Biochemist: The target is an Rrf2 family transcriptional regulator from Actinomycetota.

Target sequence: MRFTAKTEYAVRAIIEIALVTDDKPAQVREIASKQAIPERFLEQVMAALKKASLIESIRGAQGGYRLTRPASEITMAQIIEAIEGPMQVMECLSKDNEHQKCHQAGLCAVKDVWASVQSSIVEALDSISLAKLTDNYKAKQKDSVGSAGPG

Starting minibinder: GEEDLSDEEMEFRMRFFDQLKEEFPEEFAEIERRVRARFPEGEEDSDEYYRLWDEAIEEFFEEQYEKNYPRLREEFEEYLQ

This is the structural model for those sequences.
Amino acid sequence: MRFTAKTEYAVRAIIEIALVTDDKPAQVREIASKQAIPERFLEQVMAALKKASLIESIRGAQGGYRLTRPASEITMAQIIEAIEGPMQVMECLSKDNEHQKCHQAGLCAVKDVWASVQSSIVEALDSISLAKLTDNYKAKQKDSVGSAGPG
Amino acid sequence: GEEDLSDEEMEFRMRFFDQLKEEFPEEFAEIERRVRARFPEGEEDSDEYYRLWDEAIEEFFEEQYEKNYPRLREEFEEYLQ
Repeated sequence: MRFTAKTEYAVRAIIEIALVTDDKPAQVREIASKQAIPERFLEQVMAALKKASLIESIRGAQGGYRLTRPASEITMAQIIEAIEGPMQVMECLSKDNEHQKCHQAGLCAVKDVWASVQSSIVEALDSISLAKLTDNYKAKQKDSVGSAGPG
Repeated sequence: GEEDLSDEEMEFRMRFFDQLKEEFPEEFAEIERRVRARFPEGEEDSDEYYRLWDEAIEEFFEEQYEKNYPRLREEFEEYLQ
């Protein structure tokens, strides 16, 4: 399974929003510069995150974006679904039992296996909070600063 | 362009941008240095700095996209498959 570039940008954007510590909205231009993402690509990402109610826009000159709830209550599964839509490892999991018309015995058994795999993936992603992602990001930034020594 | 790009074309462009960052890190560093040089030290957090940075990045992207368009058009058609 390979996630889209849009999904990667969404994760990077929402981490930056979560890093704002004084309840100020995160500004799109600042996120774009910090993550090295063109504003037009970031705007696509923000629209999707807002539509999923993970972030909200604040109007005005001091406006920007903020989380709709604490970072501990937002999961990787929710972020991915905001961009990719409902997770489907196989096309047959997205519809009712159309497979009954063809090779029901074999296809039904394989479908159950794929449904189990999908549930496990969703459960694993749902166990990862944005708060944990943010903590990991901060930890890697500290390591990066320490390794940027003599050059 | 003048109209919204499809989700698929936008994703393809995002992937190309990521490839540019991997292939031309020195060009991105040069863009940052060039834009930063236009501002006194400590003013890099201004709206004007961010705007000029984004404009320069977008210009580089479009230049590379146009330069590679024949190949990219063929790759995009394969991507839609």

Structural biologist: All the structures and binding effects we discuss are computed predictions rather than laboratory measurements.

Biochemist: Does E11K+D47E+Y50K raise binding? Binder Glu11 touches target Thr4 and hydrogen-bonds to the backbone of Ala5 and Lys6. Binder Asp47 grazes target Gln27 and Arg29, while binder Tyr50 rests against target Arg29, Glu30 and Ser33.

Structural biologist: It doesn't; predicted binding falls sharply, and no reliable pose emerges. Lysine probably cannot replace a carboxylate that accepts backbone hydrogen bonds, though any of the replacements could contribute.

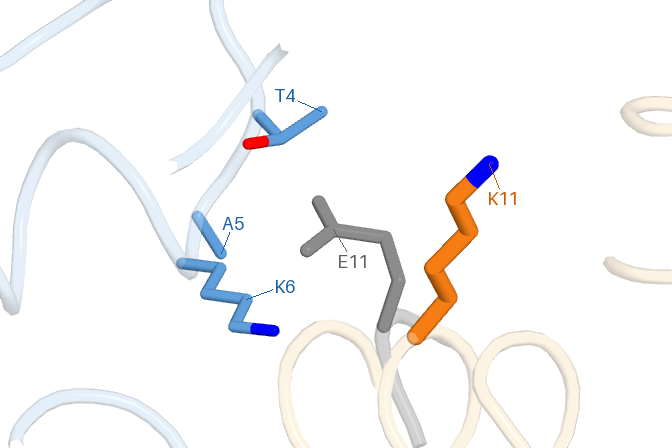
E11K is overlaid on the baseline pose near target Thr4, Ala5 and Lys6, with the old side chain gray, the new one orange and target residues blue. Throughout, dashed lines are the polar contacts of just the one model drawn; the text counts only contacts that most of the models share.

Biochemist: Keep, cut or indifferent on F17R+D18L? In the binder's first helix, Phe17 contacts target Ala36, Pro38 and Phe41, and Asp18 hydrogen-bonds to target Tyr9.

Structural biologist: Cut; modelled binding worsens. The pose shifts, with Arg17 bonding to the target's Ala36 backbone but leaving Phe41. Leu18 touches target Ala5, Glu8, Tyr9 and Arg12 without the hydrogen bond. A charge at position 17 may suit that nonpolar patch poorly.

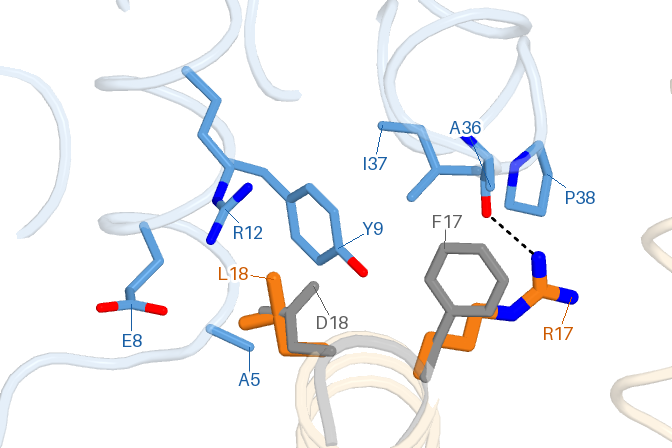
F17R+D18L is shown near target Tyr9, Ala36 and Pro38, with the old binder overlaid on the new pose.

Biochemist: Is F17Y+D47I+Y50K likely to gain or lose affinity? It changes binder Phe17, on that nonpolar patch, and binder Asp47 and Tyr50, both beside target Arg29.

Structural biologist: It is predicted to lose a great deal. Tyr17 keeps target Pro38 and Phe41 and bonds to the Ala36 backbone. Ile47 only brushes target Arg29, and Lys50 forms a salt bridge with target Glu30 but leaves Ser33. These reasonable contacts don't explain so large a loss.

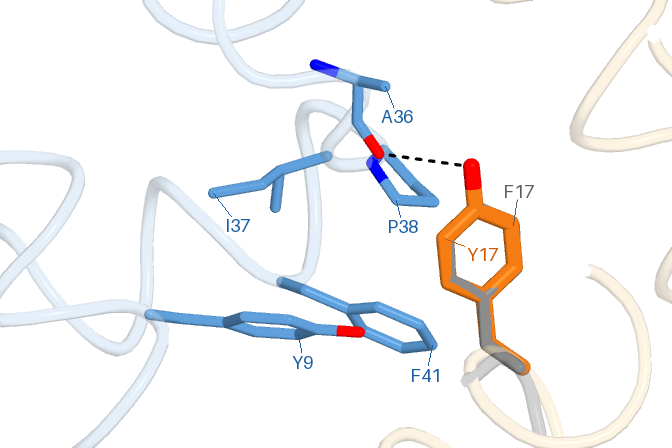
F17Y is shown with target Ala36, Pro38 and Phe41.

Biochemist: Does E11D+D47F+E62P hurt or help? Binder Glu11 holds the target backbone at Ala5 and Lys6, binder Asp47 is peripheral, and binder Glu62 forms a salt bridge with target Arg40.

Structural biologist: It hurts badly in the prediction, leaving no dependable pose. Aspartate may be too short to reach the backbone, while proline removes a charge and probably disturbs the binder's third helix.

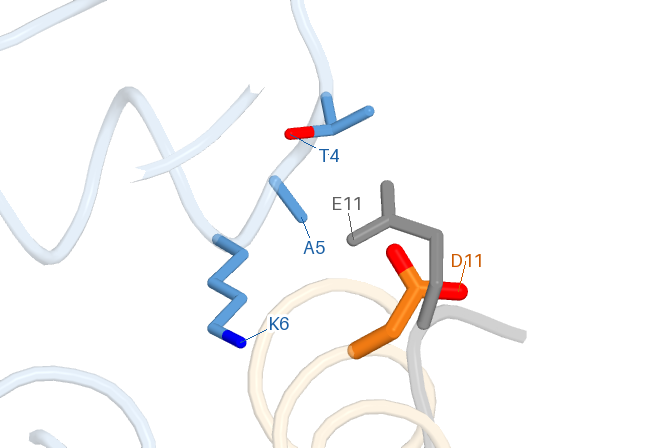
E11D is overlaid on the baseline pose beside target Thr4, Ala5 and Lys6.

Biochemist: Is binding preserved in D18F+D47W? Binder Asp18 bonds to target Tyr9 but sits near the similarly charged Glu8; binder Asp47 skims target Gln27 and Arg29.

Structural biologist: No, predicted binding is greatly reduced, and the binder's placement becomes uncertain. Large aromatics may fit poorly where these small acids sit, but I can't separate their effects.

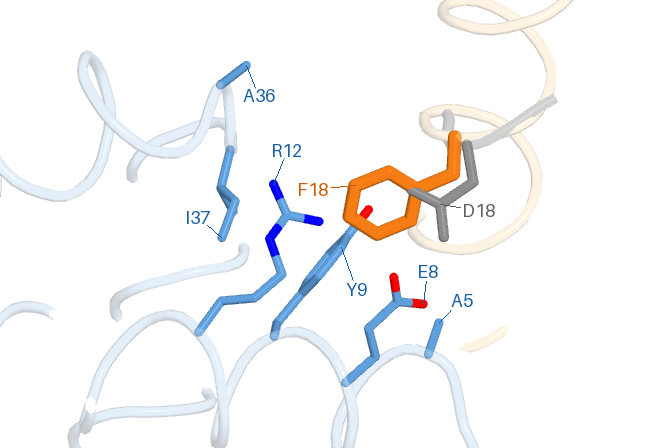
D18F is overlaid on the baseline pose near target Glu8, Tyr9 and Arg12.

Biochemist: Up, down or flat for F12L+F17Y? Binder Phe12 has no consistent target contact, whereas Phe17 lies against target Ala36, Pro38 and Phe41.

Structural biologist: Down, as modelled. Leu12 stays off the interface, and Tyr17 retains target Pro38 and Phe41 but loses Ala36. Binder Tyr50 and Trp53 also lose target Glu30 and Ala32, respectively. The added hydroxyl may be awkward here, though Leu12 could act indirectly.

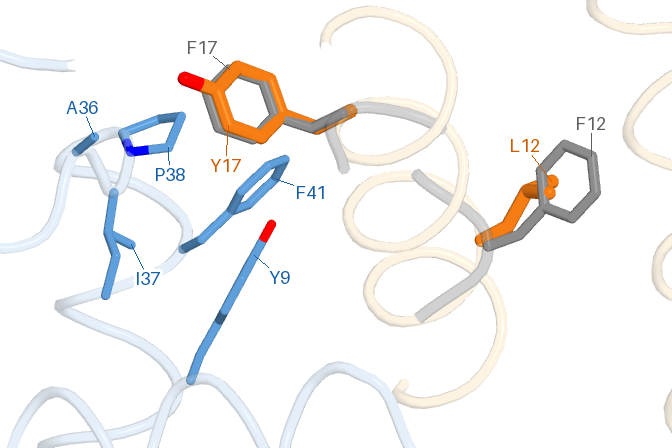
F12L+F17Y is shown with target Ala36, Pro38 and Phe41.

Biochemist: Does D47W+F61W raise binding? Binder Asp47 hardly reaches the target, while Phe61 leans on target Arg40 and Phe41.

Structural biologist: It doesn't; computed binding drops steeply, with no trustworthy pose to inspect. Tryptophan's bulk at either site is a possible cause.

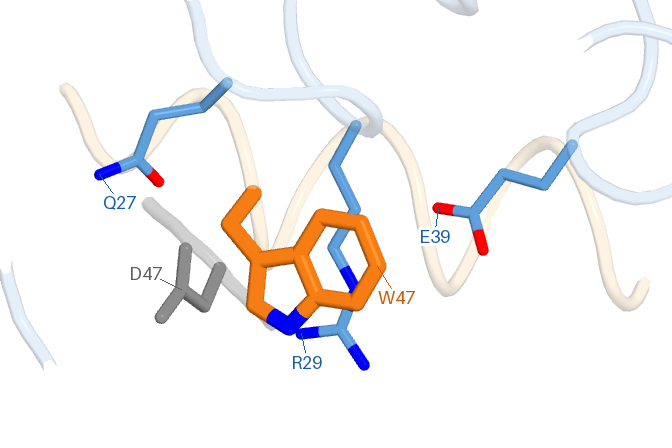
D47W is overlaid on the baseline pose near target Gln27, Arg29 and Glu39.

Biochemist: Give me a call on E11Q+R13K+E62H. Binder Glu11 bonds to the target backbone, and binder Arg13 touches target Phe41 near the positive Arg40, which pairs with binder Glu62.

Structural biologist: Cut; predicted binding worsens. In a shifted pose, Gln11 touches target Lys6 without the backbone bonds, Lys13 leaves target Phe41 but remains near Arg40, and His62 makes no lasting contact. Losing both acids' interactions probably outweighs a new hydrogen bond between binder Asp7 and target Gln44.

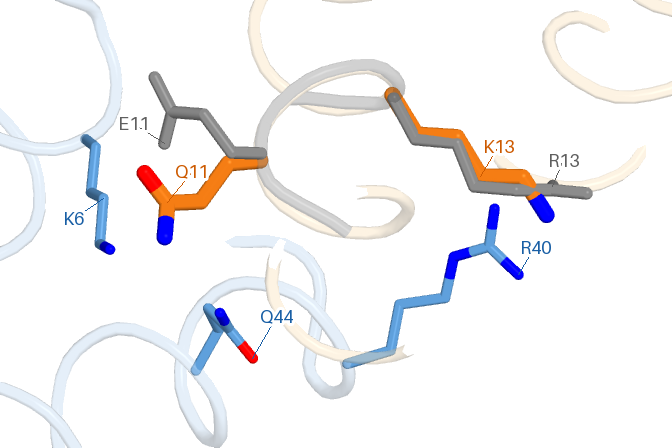
E11Q+R13K is shown near target Lys6, Arg40 and Gln44, with the old binder overlaid on the new pose.

Biochemist: Should M10N+F61Y gain or lose affinity? Binder Met10 contacts target Phe41 and Gln44, and binder Phe61 contacts target Arg40 and Phe41.

Structural biologist: Likely neither; predicted affinity holds, so the baseline stays. Asn10 gives up target Phe41 but hydrogen-bonds to Gln44, perhaps an even trade. Tyr61 preserves the old ring's contacts.

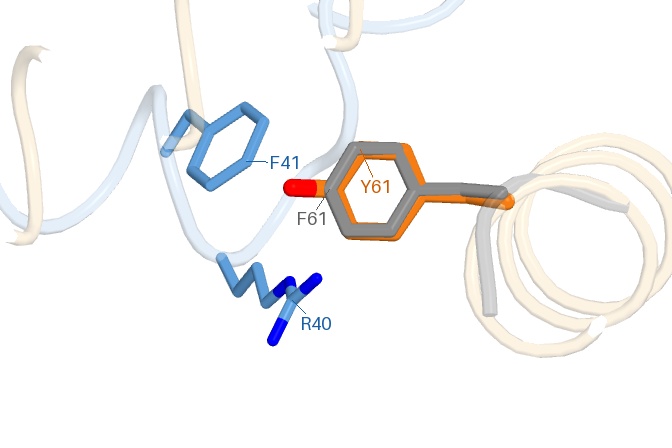
F61Y is shown with target Arg40 and Phe41.

Biochemist: Does M10I+M14D hurt or help? Binder Met10 lies against target Phe41 and Gln44. One helical turn along, Met14 nestles among target Ala5, Lys6, Tyr9 and Phe41.

Structural biologist: It hurts predicted binding severely, and no convincing pose remains. I suspect the cost of burying aspartate's charge in a largely nonpolar site, though the branched Ile10 may contribute.

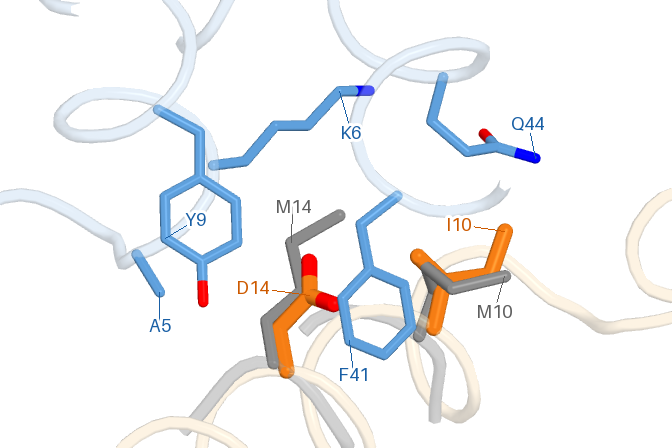
M10I+M14D is overlaid on the baseline pose among target Ala5, Lys6, Tyr9, Phe41 and Gln44.

Biochemist: Is binding preserved in F17L+I57L? Binder Phe17 covers target Ala36, Pro38 and Phe41, while binder Ile57, on the third helix, just reaches target Pro38.

Structural biologist: Preserved and improved in the prediction, so this becomes the baseline. Leu17 contacts target Ile37, and Leu57 fits against target Ala36, Ile37 and Pro38. Binder Lys21 gains hydrogen bonds to target Tyr9 and the Gln35 backbone. Although some contacts disappear elsewhere, the leucines together seem to match this nonpolar loop better.

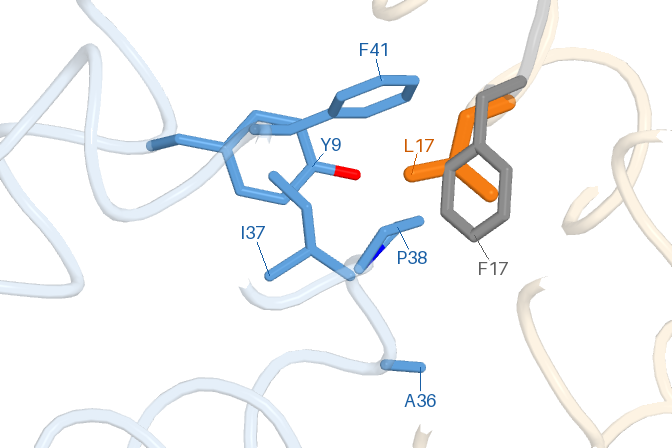
F17L is shown with target Ala36, Ile37, Pro38 and Phe41.

Biochemist: Up, down or flat for R15F+L17I+D54E? Binder Arg15 sits near target Arg2, and binder Leu17 touches target Ile37. Binder Asp54 bonds to the backbone of target Glu39 despite their like charges.

Structural biologist: Far down, as computed, with no well-defined pose. Isoleucine's earlier branching might spoil the fit, or glutamate's extra length might misplace the backbone bond; Phe15 can't be excluded either.

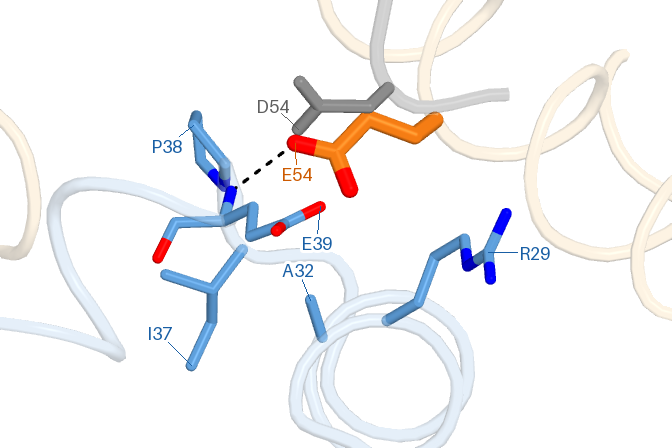
D54E is shown with target Arg29, Pro38 and Glu39.

Biochemist: Does R15Y+E62L raise binding? Binder Arg15 faces a like charge in target Arg2, whereas binder Glu62 pairs with target Arg40.

Structural biologist: It doesn't; it lowers predicted binding. Tyr15 merely grazes target Ala5, and Leu62 finds no stable partner. Binder Glu11 adds a hydrogen bond to target Thr4, but the lost salt bridge plausibly matters more.

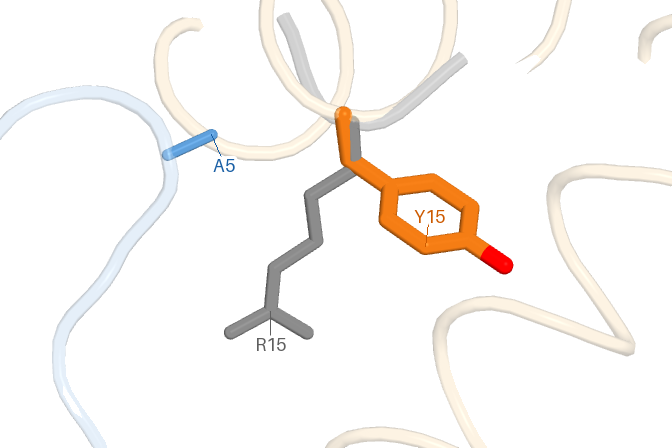
R15Y is shown with target Ala5.

Biochemist: Keep, cut or indifferent on K21P+L57F? Binder Lys21 bonds to target Tyr9 and the backbone of Gln35 and Ala36. Binder Leu57 sits against target Ala36, Ile37 and Pro38.

Structural biologist: Cut; modelled binding is far worse, and the binder can't be placed reliably. Proline cannot supply lysine's hydrogen bonds and may distort the first helix, while phenylalanine may crowd the target loop.

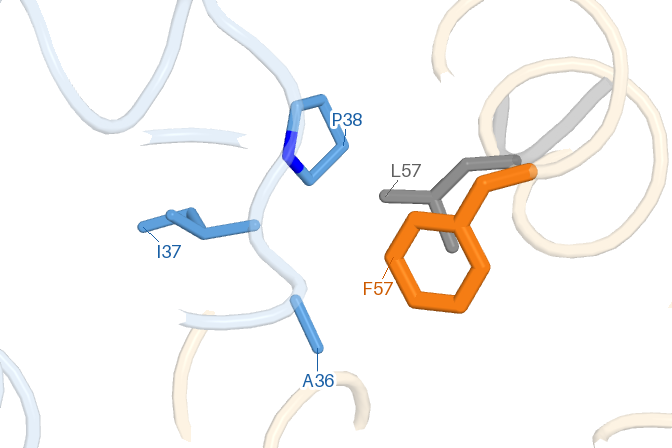
L57F is shown with target Ala36, Ile37 and Pro38.

Biochemist: Is M10L+M14L+K21H likely to gain or lose affinity? Binder Met10 touches target Phe41 and Gln44, and binder Met14 touches target Ala5, Lys6 and Phe41. Binder Lys21 makes its hydrogen bonds close to the positive target Arg12.

Structural biologist: It is expected to gain, and it becomes the baseline. Leu10 contacts target Lys6 and Phe41, and Leu14 adds target Tyr9 and Ile37 to methionine's partners. His21 keeps just the bond to the target's Ala36 backbone, while binder Leu5 now reaches target Phe41 and Gln44. Fuller nonpolar packing and less charge repulsion could both contribute.

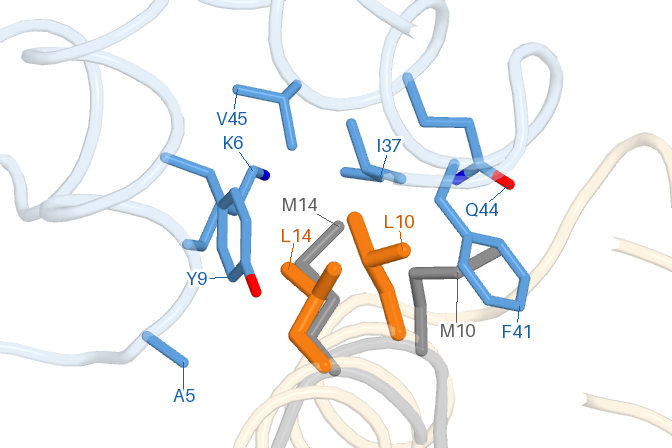
M10L+M14L is shown with target Lys6, Tyr9, Ile37 and Phe41.

Biochemist: Does D18M+Y50L+W53Y hurt or help? Binder Asp18 bonds to target Tyr9, binder Tyr50 covers target Arg29, Glu30 and Ser33, and binder Trp53 touches target Ala36.

Structural biologist: Neither; predicted binding is about level, and the baseline stands. Met18 trades the hydrogen bond for packing against target Ala5, Glu8 and Tyr9. Leu50 keeps target Arg29 and Glu30, and Tyr53 takes over target Ser33. Gains and losses may cancel.

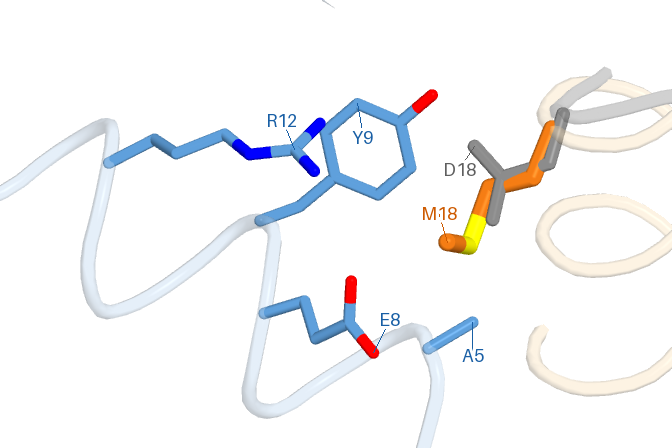
D18M is shown with target Ala5, Glu8, Tyr9 and Arg12.

Biochemist: Which design comes out best overall?

Structural biologist: The one carrying M10L+M14L+F17L+K21H+I57L. It is predicted to bind far better than the start, with a confidently modelled interface.

Its sequence: GEEDLSDEELEFRLRFLDQLHEEFPEEFAEIERRVRARFPEGEEDSDEYYRLWDEALEEFFEEQYEKNYPRLREEFEEYLQ

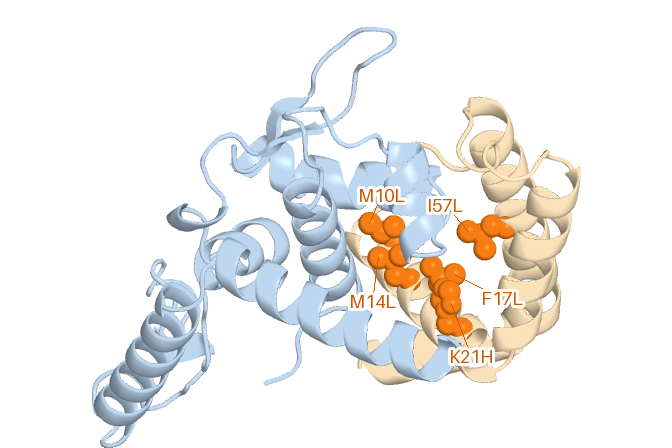
The final complex shows the target in pale blue and the binder in pale orange, with side chains that differ from the start as orange spheres.

Biochemist: What does this target want from a binder?

Structural biologist: The predictions favor a nonpolar center, with leucines at binder positions 10, 14, 17 and 57 covering target Tyr9, Phe41 and the loop from Ala36 to Pro38. Binder His21 bonds to that loop's backbone. These replacements arrive in groups, so none earns credit alone.

Around that center, they favor keeping the binder's acids: Glu11 for the target backbone at Ala5 and Lys6, Asp54 for the target backbone at Glu39, and Glu58 and Glu62 for target Arg40. Binder Asp47 also looks worth keeping. It pairs with target Arg29 in the final model, and every variant replacing it fares far worse, though always alongside other changes.

There appears to be room in the binder for Asn10 with Tyr61, or for Met18 with Leu50 and Tyr53. The predictions disfavor combinations that put a charge at binder position 14 or 17, tyrosine at 17, lysine at 50, larger rings at 57 or 61, or proline in the contacting helices.